Designing a nanobody against a phage gp6-like head-tail connector protein

A tryptophan, with its broad indole ring, was the most distinctive residue of this site on a phage gp6-like head-tail connector protein from Enterobacterales. It lay on a helical surface that mixed greasy side chains with serines, glutamines and aspartates. All structures here were computed, and every verdict on binding came from a prediction about the interface, not from a measurement.

Target sequence: MRTTRVTLRLSRAVSDVMLDDIKAIIPADALQVFINQLDETHYATLECIQTEQNCSLIASALVVWRLLGHIKSLTYRNGDVLRDVSDASQFQIFTMLRAPLTVLAVH

Starting nanobody sequence: QVQLQESGGGLVQAGGSLRLSCAVSGISFSLLYMYWYRQAPGKQRELVAIISIANATKYADSAKGRFTISRDNTKNTVYLQMDNLKPEDTAVYYCNALYGLDTYWGQGTQVTVSS

Co-folded model of the target and the binder:
């Protein structure tokens, strides 16, 4: 079984509200968290195994925290492709999280 | 089998209070985002309140200052405390849970506020 990973880059502000949710819902052996205390824009980098369940749980967290007013933008990156996906639906977010080599920046 | 069971509805006079409960079984409650919705006769279902896994909350404008959502993970229960009730709060109140891409609904509890 291949284990591929999605990358989330969280601002400090998003990390303050959402990081504990992610740690609670994703098994510890499926999640790596790297903190750059000097970077407010890319404060936390999360690498998560891209199982259907993990991606669905992350998608729900993103949608809920956007609804709560704590996520202002979502930016999709894959290679040289960079897109603003701030208004993406929960299913679109889930699909992006499942794609190989995806980086999703969450501000 | 996932079950959401609302209780605490009833008839109350304007200015009164009610506390709604929603007991959840068949799923890990601590991983759920929980919502209260309501639907008045002839109207669309509307969001009243949401509580996150980490107890962050948000309220519809019509509920702010009067309603309080809370959760007790030891009892697998989410609550809606409704104070200073008005006739326009009359509706069926539904609890709703989100787990990943899956959503679950209770059957609803009637709240009737008389003038």
């Amino acid at each position: 079984m291949r284990t591929t990973r999605v990358t989330l880059r969280l601002s400090r502000a998003v990390s303050d509200v959402m990081l504990d949710d992610i740690k609670a819902i994703i098994p510890a052996d499926a999640l790596q968290v790297f903190i750059n205390q000097l970077d407010e824009t890319h404060y936390a980098t999360l690498e998560c195994i891209q199982t259907e369940q993990n991606c669905s749980l992350i998608a729900s967290a993103l949608v809920v925290w956007r609804l709560l007013g704590h996520i202002k933008s979502l930016t999709y990156r894959n290679g040289d492709v960079l897109r603003d996906v701030s208004d993406a639906s929960q299913f679109q977010i889930f699909t992006m999280l499942r794609a190989p080599l995806t980086v999703l920046a969450v501000h | 089998q996932v079950q959401l069971q609302e209780s605490g509805g009833g008839l109350v006079q304007a200015g009164g209070s009610l506390r709604l409960s929603c007991a959840v079984s068949g799923i890990s409650f601590s991983l759920l985002y929980m919502y209260w919705y309501r639907q008045a006769p002839g109207k669309q279902r509307e969001l009243v309140a949401i509580i996150s896994i980490a107890n962050a909350t948000k309220y519809a404008d019509s509920a702010k200052g009067r309603f309080t959502i809370s959760r007790d993970n030891t009892k697998n229960t989410v609550y809606l405390q409704m104070d200073n009730l008005k006739p326009e709060d009359t509706a069926v109140y539904y609890c709703n849970a989100l787990y990943g891409l899956d959503t679950y609904w209770g059957q609803g509890t009637q709240v009737t506020v008389s003038s």

Numbering runs sequentially along each chain, not by an antibody scheme. The nanobody began with all three binding loops on the target. In CDR1, Leu31 rested on target Ile25, while Tyr33 hydrogen-bonded to Asp21 and lay against Ala61 and Val64. In CDR2, Ser52 and Ala56 met the tryptophan, target Trp65, and Lys58 reached Leu67 and Leu68. CDR3 residues 98 to 101 covered target Gln53, Ser56, Leu57, Ser60, Gln90 and Phe94. Every mutation was made in the nanobody, and each design was compared with the template, meaning the best design up to that point.

Leu101→Ile, in CDR3, was predicted to weaken binding. Leucine had packed against target Ser56, Gln90 and Phe94. Isoleucine kept Gln90, reached Phe91 and made a backbone hydrogen bond to Ser56, but lost its packing on Ser56 and Phe94. Nanobody Lys58 also lost its hydrogen bond to the target Leu67 backbone. Branching nearer the main chain may have made isoleucine a poorer fit for this aromatic patch.

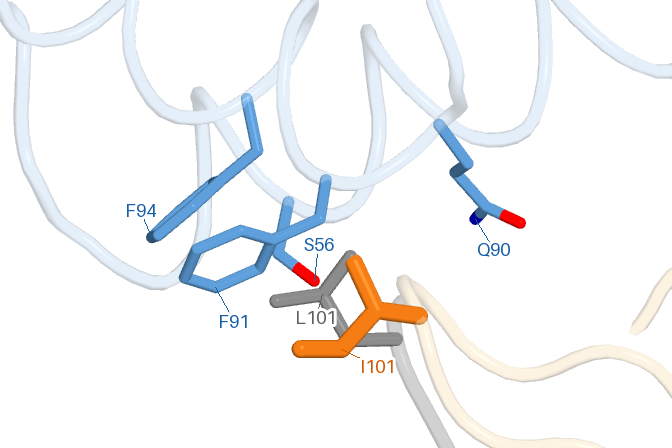
Leu101→Ile beside target Ser56, Gln90, Phe91 and Phe94, with the old side chain gray, the new one orange and target residues blue. Throughout, dashed lines are the polar contacts of just the one model drawn; a bond that most other predictions lack is treated as absent in the text.

Tyr35→Trp, in CDR1, left predicted affinity about the same. Tyrosine had only grazed target Val64 and Leu67, whereas the larger ring settled against Val64. The Lys58 hydrogen bond disappeared again, so the two effects may have cancelled. The template kept its tyrosine.

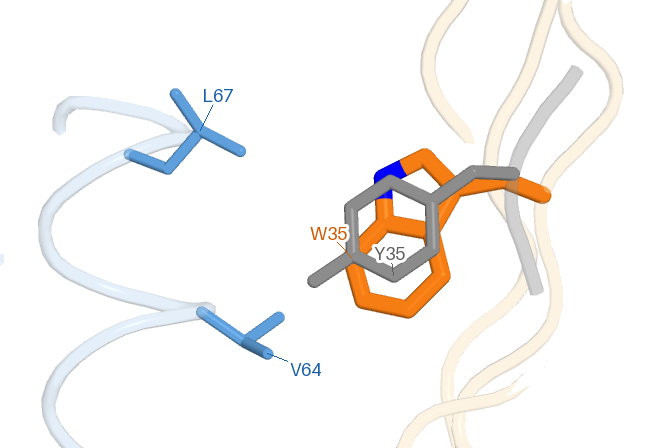
Tyr35→Trp near target Val64 and Leu67.

Tyr33→Arg with Leu98→Ile brought a large predicted loss. Tyr33 had offered a hydroxyl to target Asp21 and a ring to Ala61 and Val64, while Leu98 had lain against Ser60. The variant could not be placed reliably on the target, so its contacts were unknown. Arginine can pair with aspartate but might replace the ring's packing poorly, although either mutation could have been responsible.

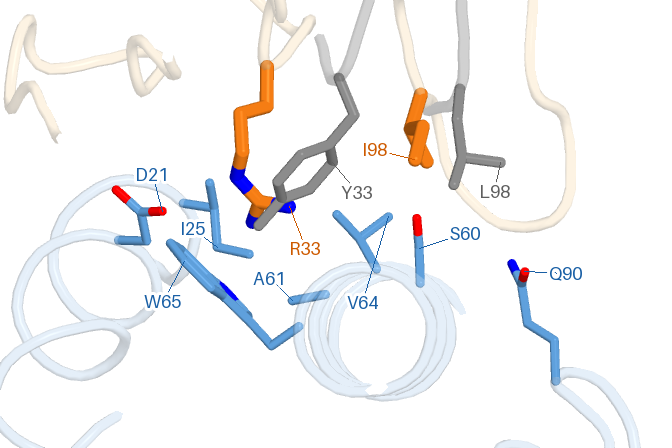
Tyr33→Arg and Leu98→Ile with target Asp21, Ser60, Ala61, Val64 and neighboring residues.

The combination of Ile50→Tyr, Lys58→Phe and Leu98→Asn was strongly disfavored by the calculation. Ile50 had brushed target Val64, Leu67 and Leu68, and Lys58 had hydrogen-bonded to the Leu67 backbone while lying along Leu68. No dependable binding arrangement emerged. Phenylalanine could not supply that hydrogen bond, tyrosine added bulk, and asparagine put a polar group where leucine had met Ser60, but these effects could not be separated.

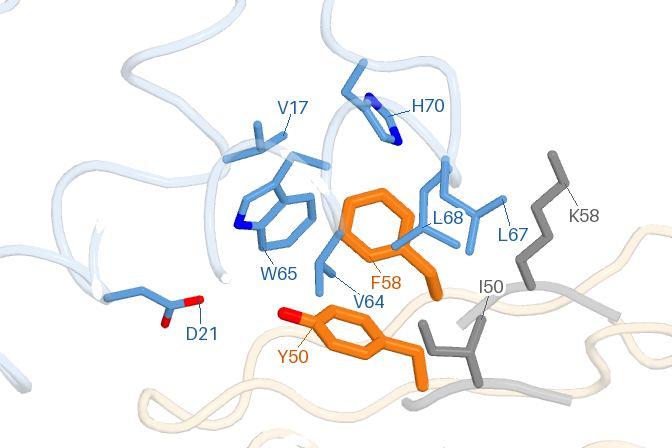
Ile50→Tyr and Lys58→Phe near target Val64, Trp65, Leu67 and Leu68.

With Leu101→Pro, predicted affinity fell sharply. Leucine's contacts with target Ser56, Gln90 and Phe94 gave way to an uncertain placement of the whole nanobody. Proline is short, restricts the backbone and has no amide hydrogen, so it probably both shortened the reach of this position and distorted CDR3.

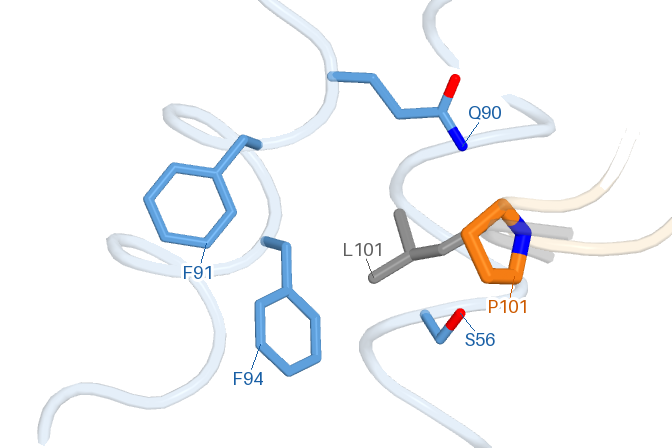
Leu101→Pro beside target Ser56, Gln90, Phe91 and Phe94.

Ser52→Phe together with Gly100→Glu was predicted to diminish binding greatly. Ser52 had sat against target Trp65, and the Gly100 backbone had hydrogen-bonded to Gln90. The calculation found no convincing complex. Both mutations put large side chains where small residues had approached the target closely, suggesting crowding at one or both places.

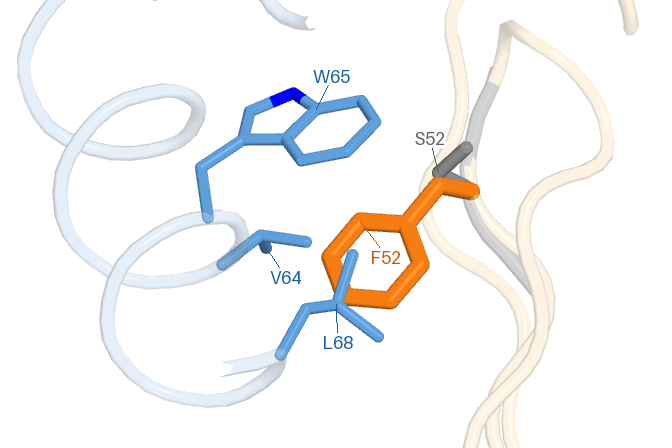
Ser52→Phe near target Val64, Trp65 and Leu68, with the variant laid onto the template's pose.

Leu98→Phe on its own gave a large predicted loss. Leucine had rested on target Ser60, and with phenylalanine the nanobody's position became unreliable. Because serine is small, a partner lying on it comes close to the helix itself, where a rigid ring may have lacked room. Being hydrophobic was apparently not enough here.

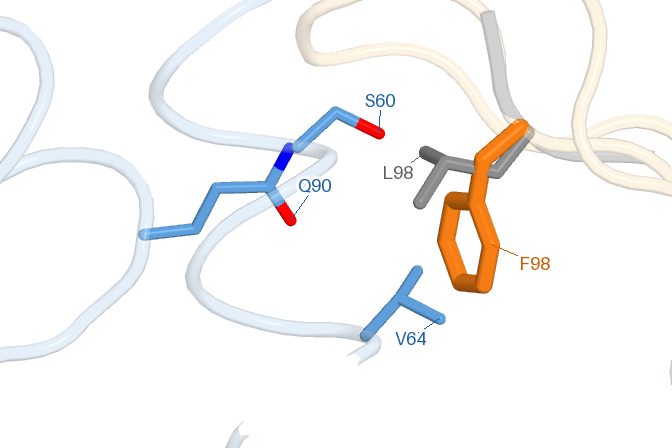
Leu98→Phe near target Ser60, Val64 and Gln90.

Asn55→Gly, Leu101→Met and Thr103→Ser together were predicted to strengthen binding. Positions 55 and 103 had no stable contact with the target before or after. Methionine kept all of leucine's partners, target Ser56, Gln90 and Phe94, and added Phe91 and a backbone hydrogen bond to Ser56. Its flexible, unbranched chain plausibly reached both phenylalanines, where leucine and isoleucine had each reached one. It was never tested alone, however, so the gain belonged to the set. All three mutations entered the template.

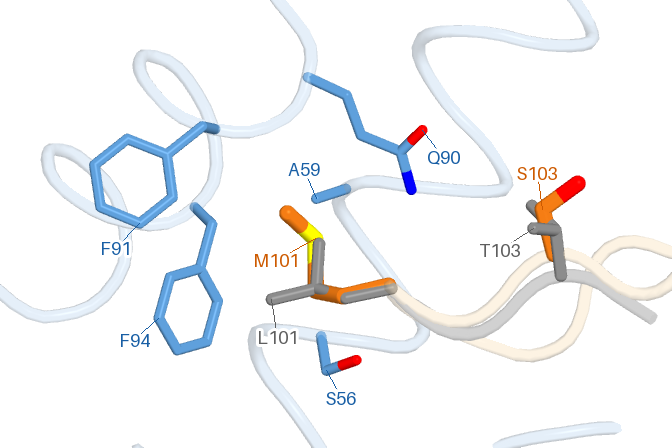
Leu101→Met and Thr103→Ser with target Ser56, Ala59, Gln90, Phe91 and Phe94.

Tyr35→Leu paired with Ala54→Pro lowered predicted affinity. Leucine gave up tyrosine's light touch on target Val64 and Leu67. In this template the Ala54 backbone had hydrogen-bonded to target Asp21, whereas proline, lacking an amide hydrogen, merely leaned on it. Nanobody Leu98 also lost its packing on Ser60. Any of these losses could have contributed.

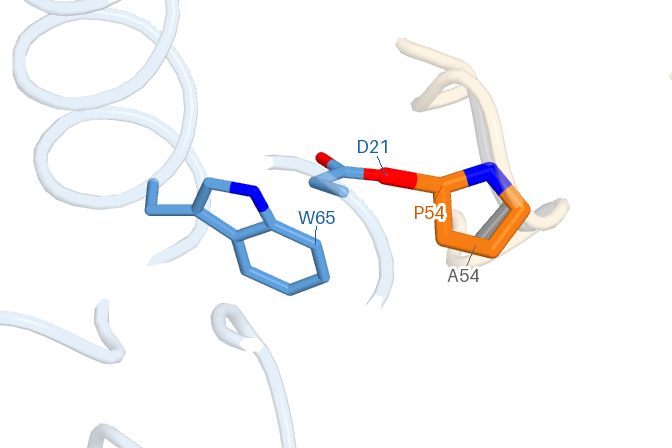
Ala54→Pro near target Asp21 and Trp65.

Gly100→Leu was predicted to weaken binding severely. Glycine had hydrogen-bonded to target Gln90 through its backbone, and the leucine variant had no trustworthy placement. Glycine fits tight spaces and adopts backbone angles that other residues resist, and either property could have mattered in this stretch of CDR3.

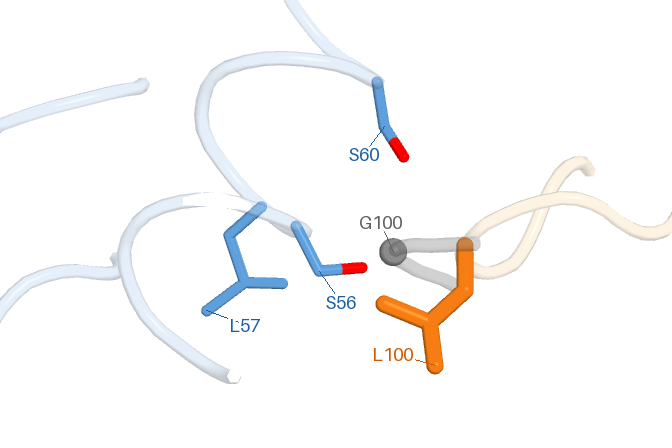
Gly100→Leu beside target Ser56, Leu57 and Ser60.

Ile53→Leu, in CDR2, was favored by the calculation. Isoleucine had only skimmed target Asp21 and Ile25, while leucine packed against Asp21. Moving the branch one carbon outward may have improved the fit without changing size or polarity. Elsewhere, nanobody Leu31 lost its packing on Ile25 and Ile50 lost a contact it had acquired with Leu68, so the contacts only partly explained the gain. Leu53 was carried forward.

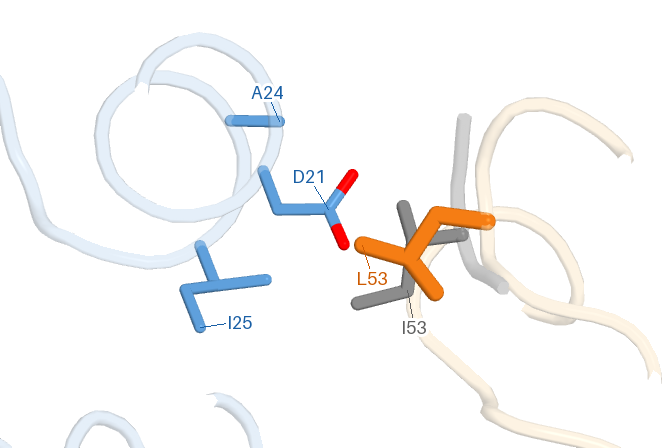
Ile53→Leu near target Asp21, Ala24 and Ile25.

Predicted affinity dropped steeply with Tyr99→Asn. This CDR3 tyrosine had hydrogen-bonded to target Gln53 and packed against Leu57. Asparagine lost the bond and made only glancing contact with Leu57. Although it too can form hydrogen bonds, it was probably too short to reach the glutamine and too polar to cover the leucine.

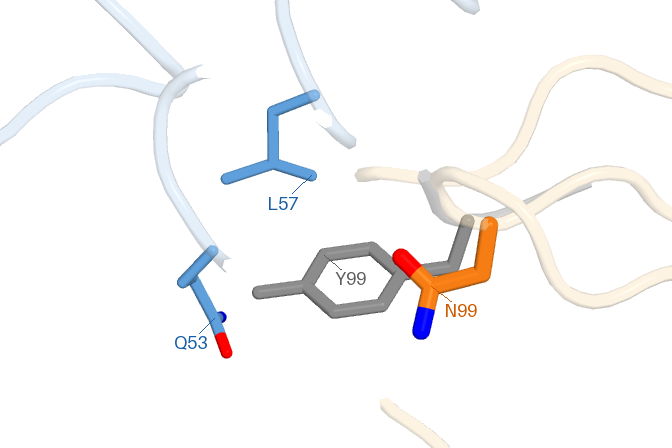
Tyr99→Asn beside target Gln53 and Leu57.

Tyr33→Arg, Ala56→Arg and Gly100→Gln were, as a group, strongly disfavored by the calculation. The original residues had engaged target Asp21, Ala61 and Val64 from position 33, Trp65 from position 56, and Gln90 from position 100. No credible complex was found. Since replacing Gly100 alone had already produced a large predicted loss, this design said little about either arginine.

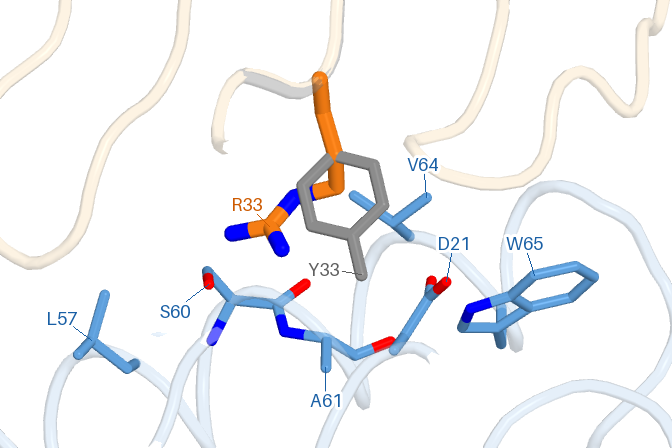
Tyr33→Arg near target Asp21, Ala61, Val64 and their neighbors, with the variant laid onto the template's pose.

Combining Tyr33→Ser with Gly100→Ala was predicted to diminish binding markedly, and the nanobody's placement was again uncertain. Serine kept a hydroxyl but lacked the ring that had carried it to target Asp21 and covered Ala61 and Val64. Alanine added just a methyl group where glycine had bonded to Gln90. With both changed, it remained unknown whether that methyl alone was too much.

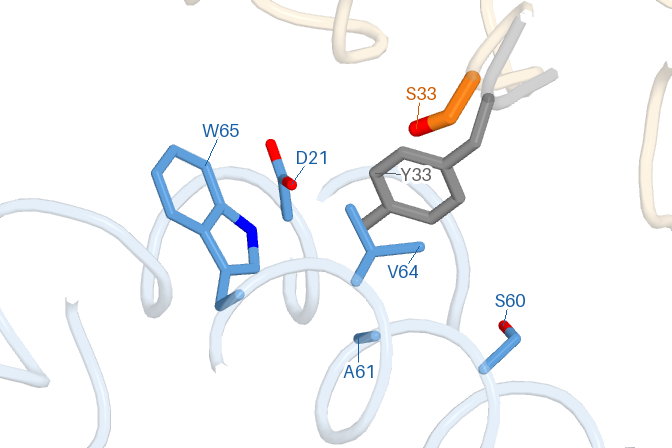
Tyr33→Ser near target Asp21, Ala61, Val64 and their neighbors, with the variant laid onto the template's pose.

Ile50→Val with Ala54→Lys was predicted to boost binding. Ile50 had by then been packing on target Val64 and Leu67, and the shorter valine kept only Leu67. Ala54, now only brushing target Asp21, became a lysine that formed a salt bridge with Asp20. A long, positive side chain suited this acidic patch and was the likelier source of the gain, though neither mutation was tried separately. Both joined the template.

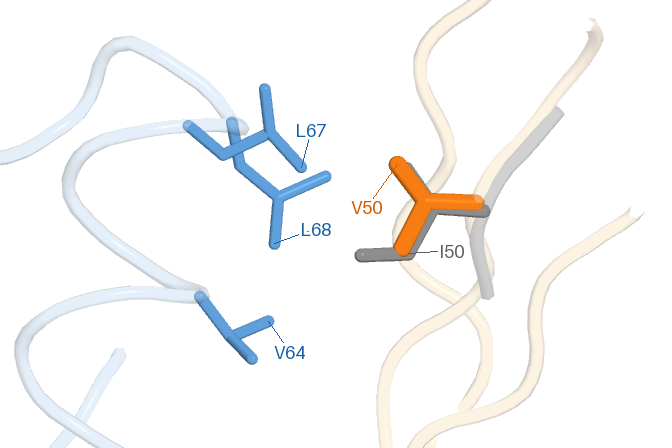
Ile50→Val near target Val64, Leu67 and Leu68.

Gly100→Glu, this time alone, caused a large predicted loss. Where glycine had bonded to target Gln90, glutamate left no reliable complex to inspect. A charged side chain had now fared like the hydrophobic leucine, pointing to space or backbone shape as the likely constraint. This mutation might also have accounted for the earlier result with Ser52→Phe, leaving that phenylalanine's effect unresolved.

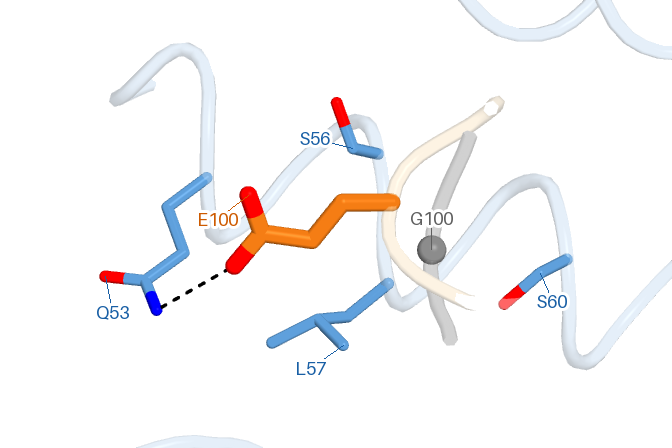
Gly100→Glu beside target Gln53, Ser56, Leu57 and Ser60.

Leu53→Gln sent predicted affinity far down. Leucine's packing on target Asp21 became faint contact with Asp21 and Ile25, and the amide gained no hydrogen bond to the target. The position seemed to prefer a well-fitted hydrocarbon despite the nearby acid. Isoleucine had made similarly faint contacts, however, so these did not explain the size of the loss.

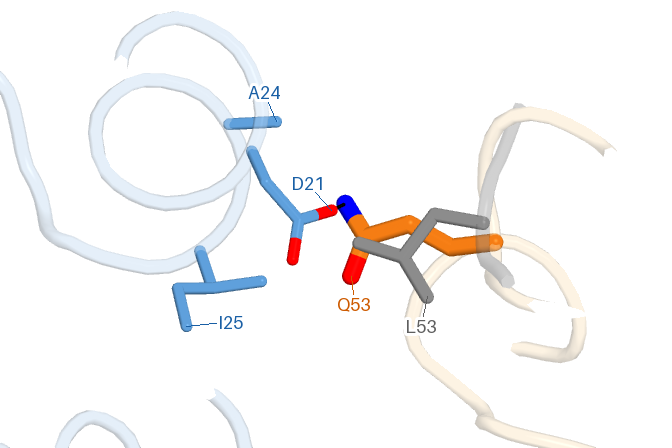
Leu53→Gln near target Asp21, Ala24 and Ile25.

The best design overall carried Ile50→Val, Ile53→Leu, Ala54→Lys, Asn55→Gly, Leu101→Met and Thr103→Ser. It was predicted to bind far more strongly than the starting nanobody, and its interface was modelled with confidence.

Final nanobody sequence: QVQLQESGGGLVQAGGSLRLSCAVSGISFSLLYMYWYRQAPGKQRELVAVISLKGATKYADSAKGRFTISRDNTKNTVYLQMDNLKPEDTAVYYCNALYGMDSYWGQGTQVTVSS

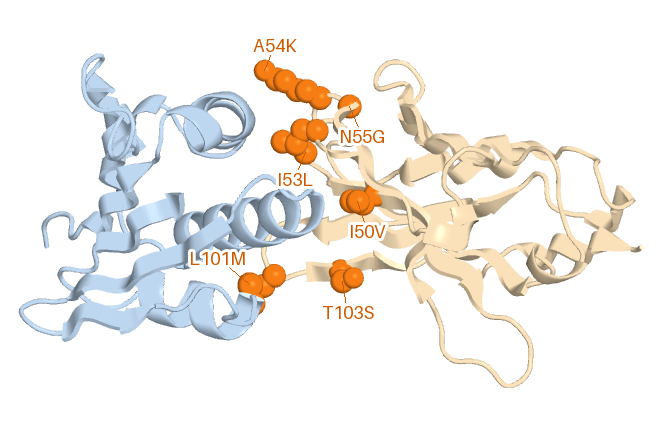
The whole final complex, with the target pale blue, the nanobody pale orange and side chains that differ from the start as orange spheres.

The predictions favored a closely fitted CDR3, with leucine at 98 on target Ser60, tyrosine at 99 spanning Gln53 and Leu57, and glycine at 100 bonding to Gln90. At 101 they favored a long, flexible hydrophobic chain reaching Phe91 and Phe94, although methionine was tested only in combination. At the target's acidic patch, the preferred design placed Leu53 against Asp21 and Lys54 opposite Asp20. Tyr33 bonded to Asp21 and covered Ala61 and Val64, but was never changed alone.

The remaining contacts were less well tested. Small nanobody residues at 52 and 56 lay against target Trp65, Val50 and framework Leu47 met Leu67, and Lys58 bonded to the Leu67 backbone while packing on Leu68. The clearest things to avoid, according to the predictions, were phenylalanine at 98, a short polar residue at 99, a sizeable side chain at 100, proline or isoleucine at 101, and glutamine at 53. Overall, the calculations favored keeping the close fit of CDR3, refining the shape of hydrophobic side chains, and offering a positive charge to the target's aspartates.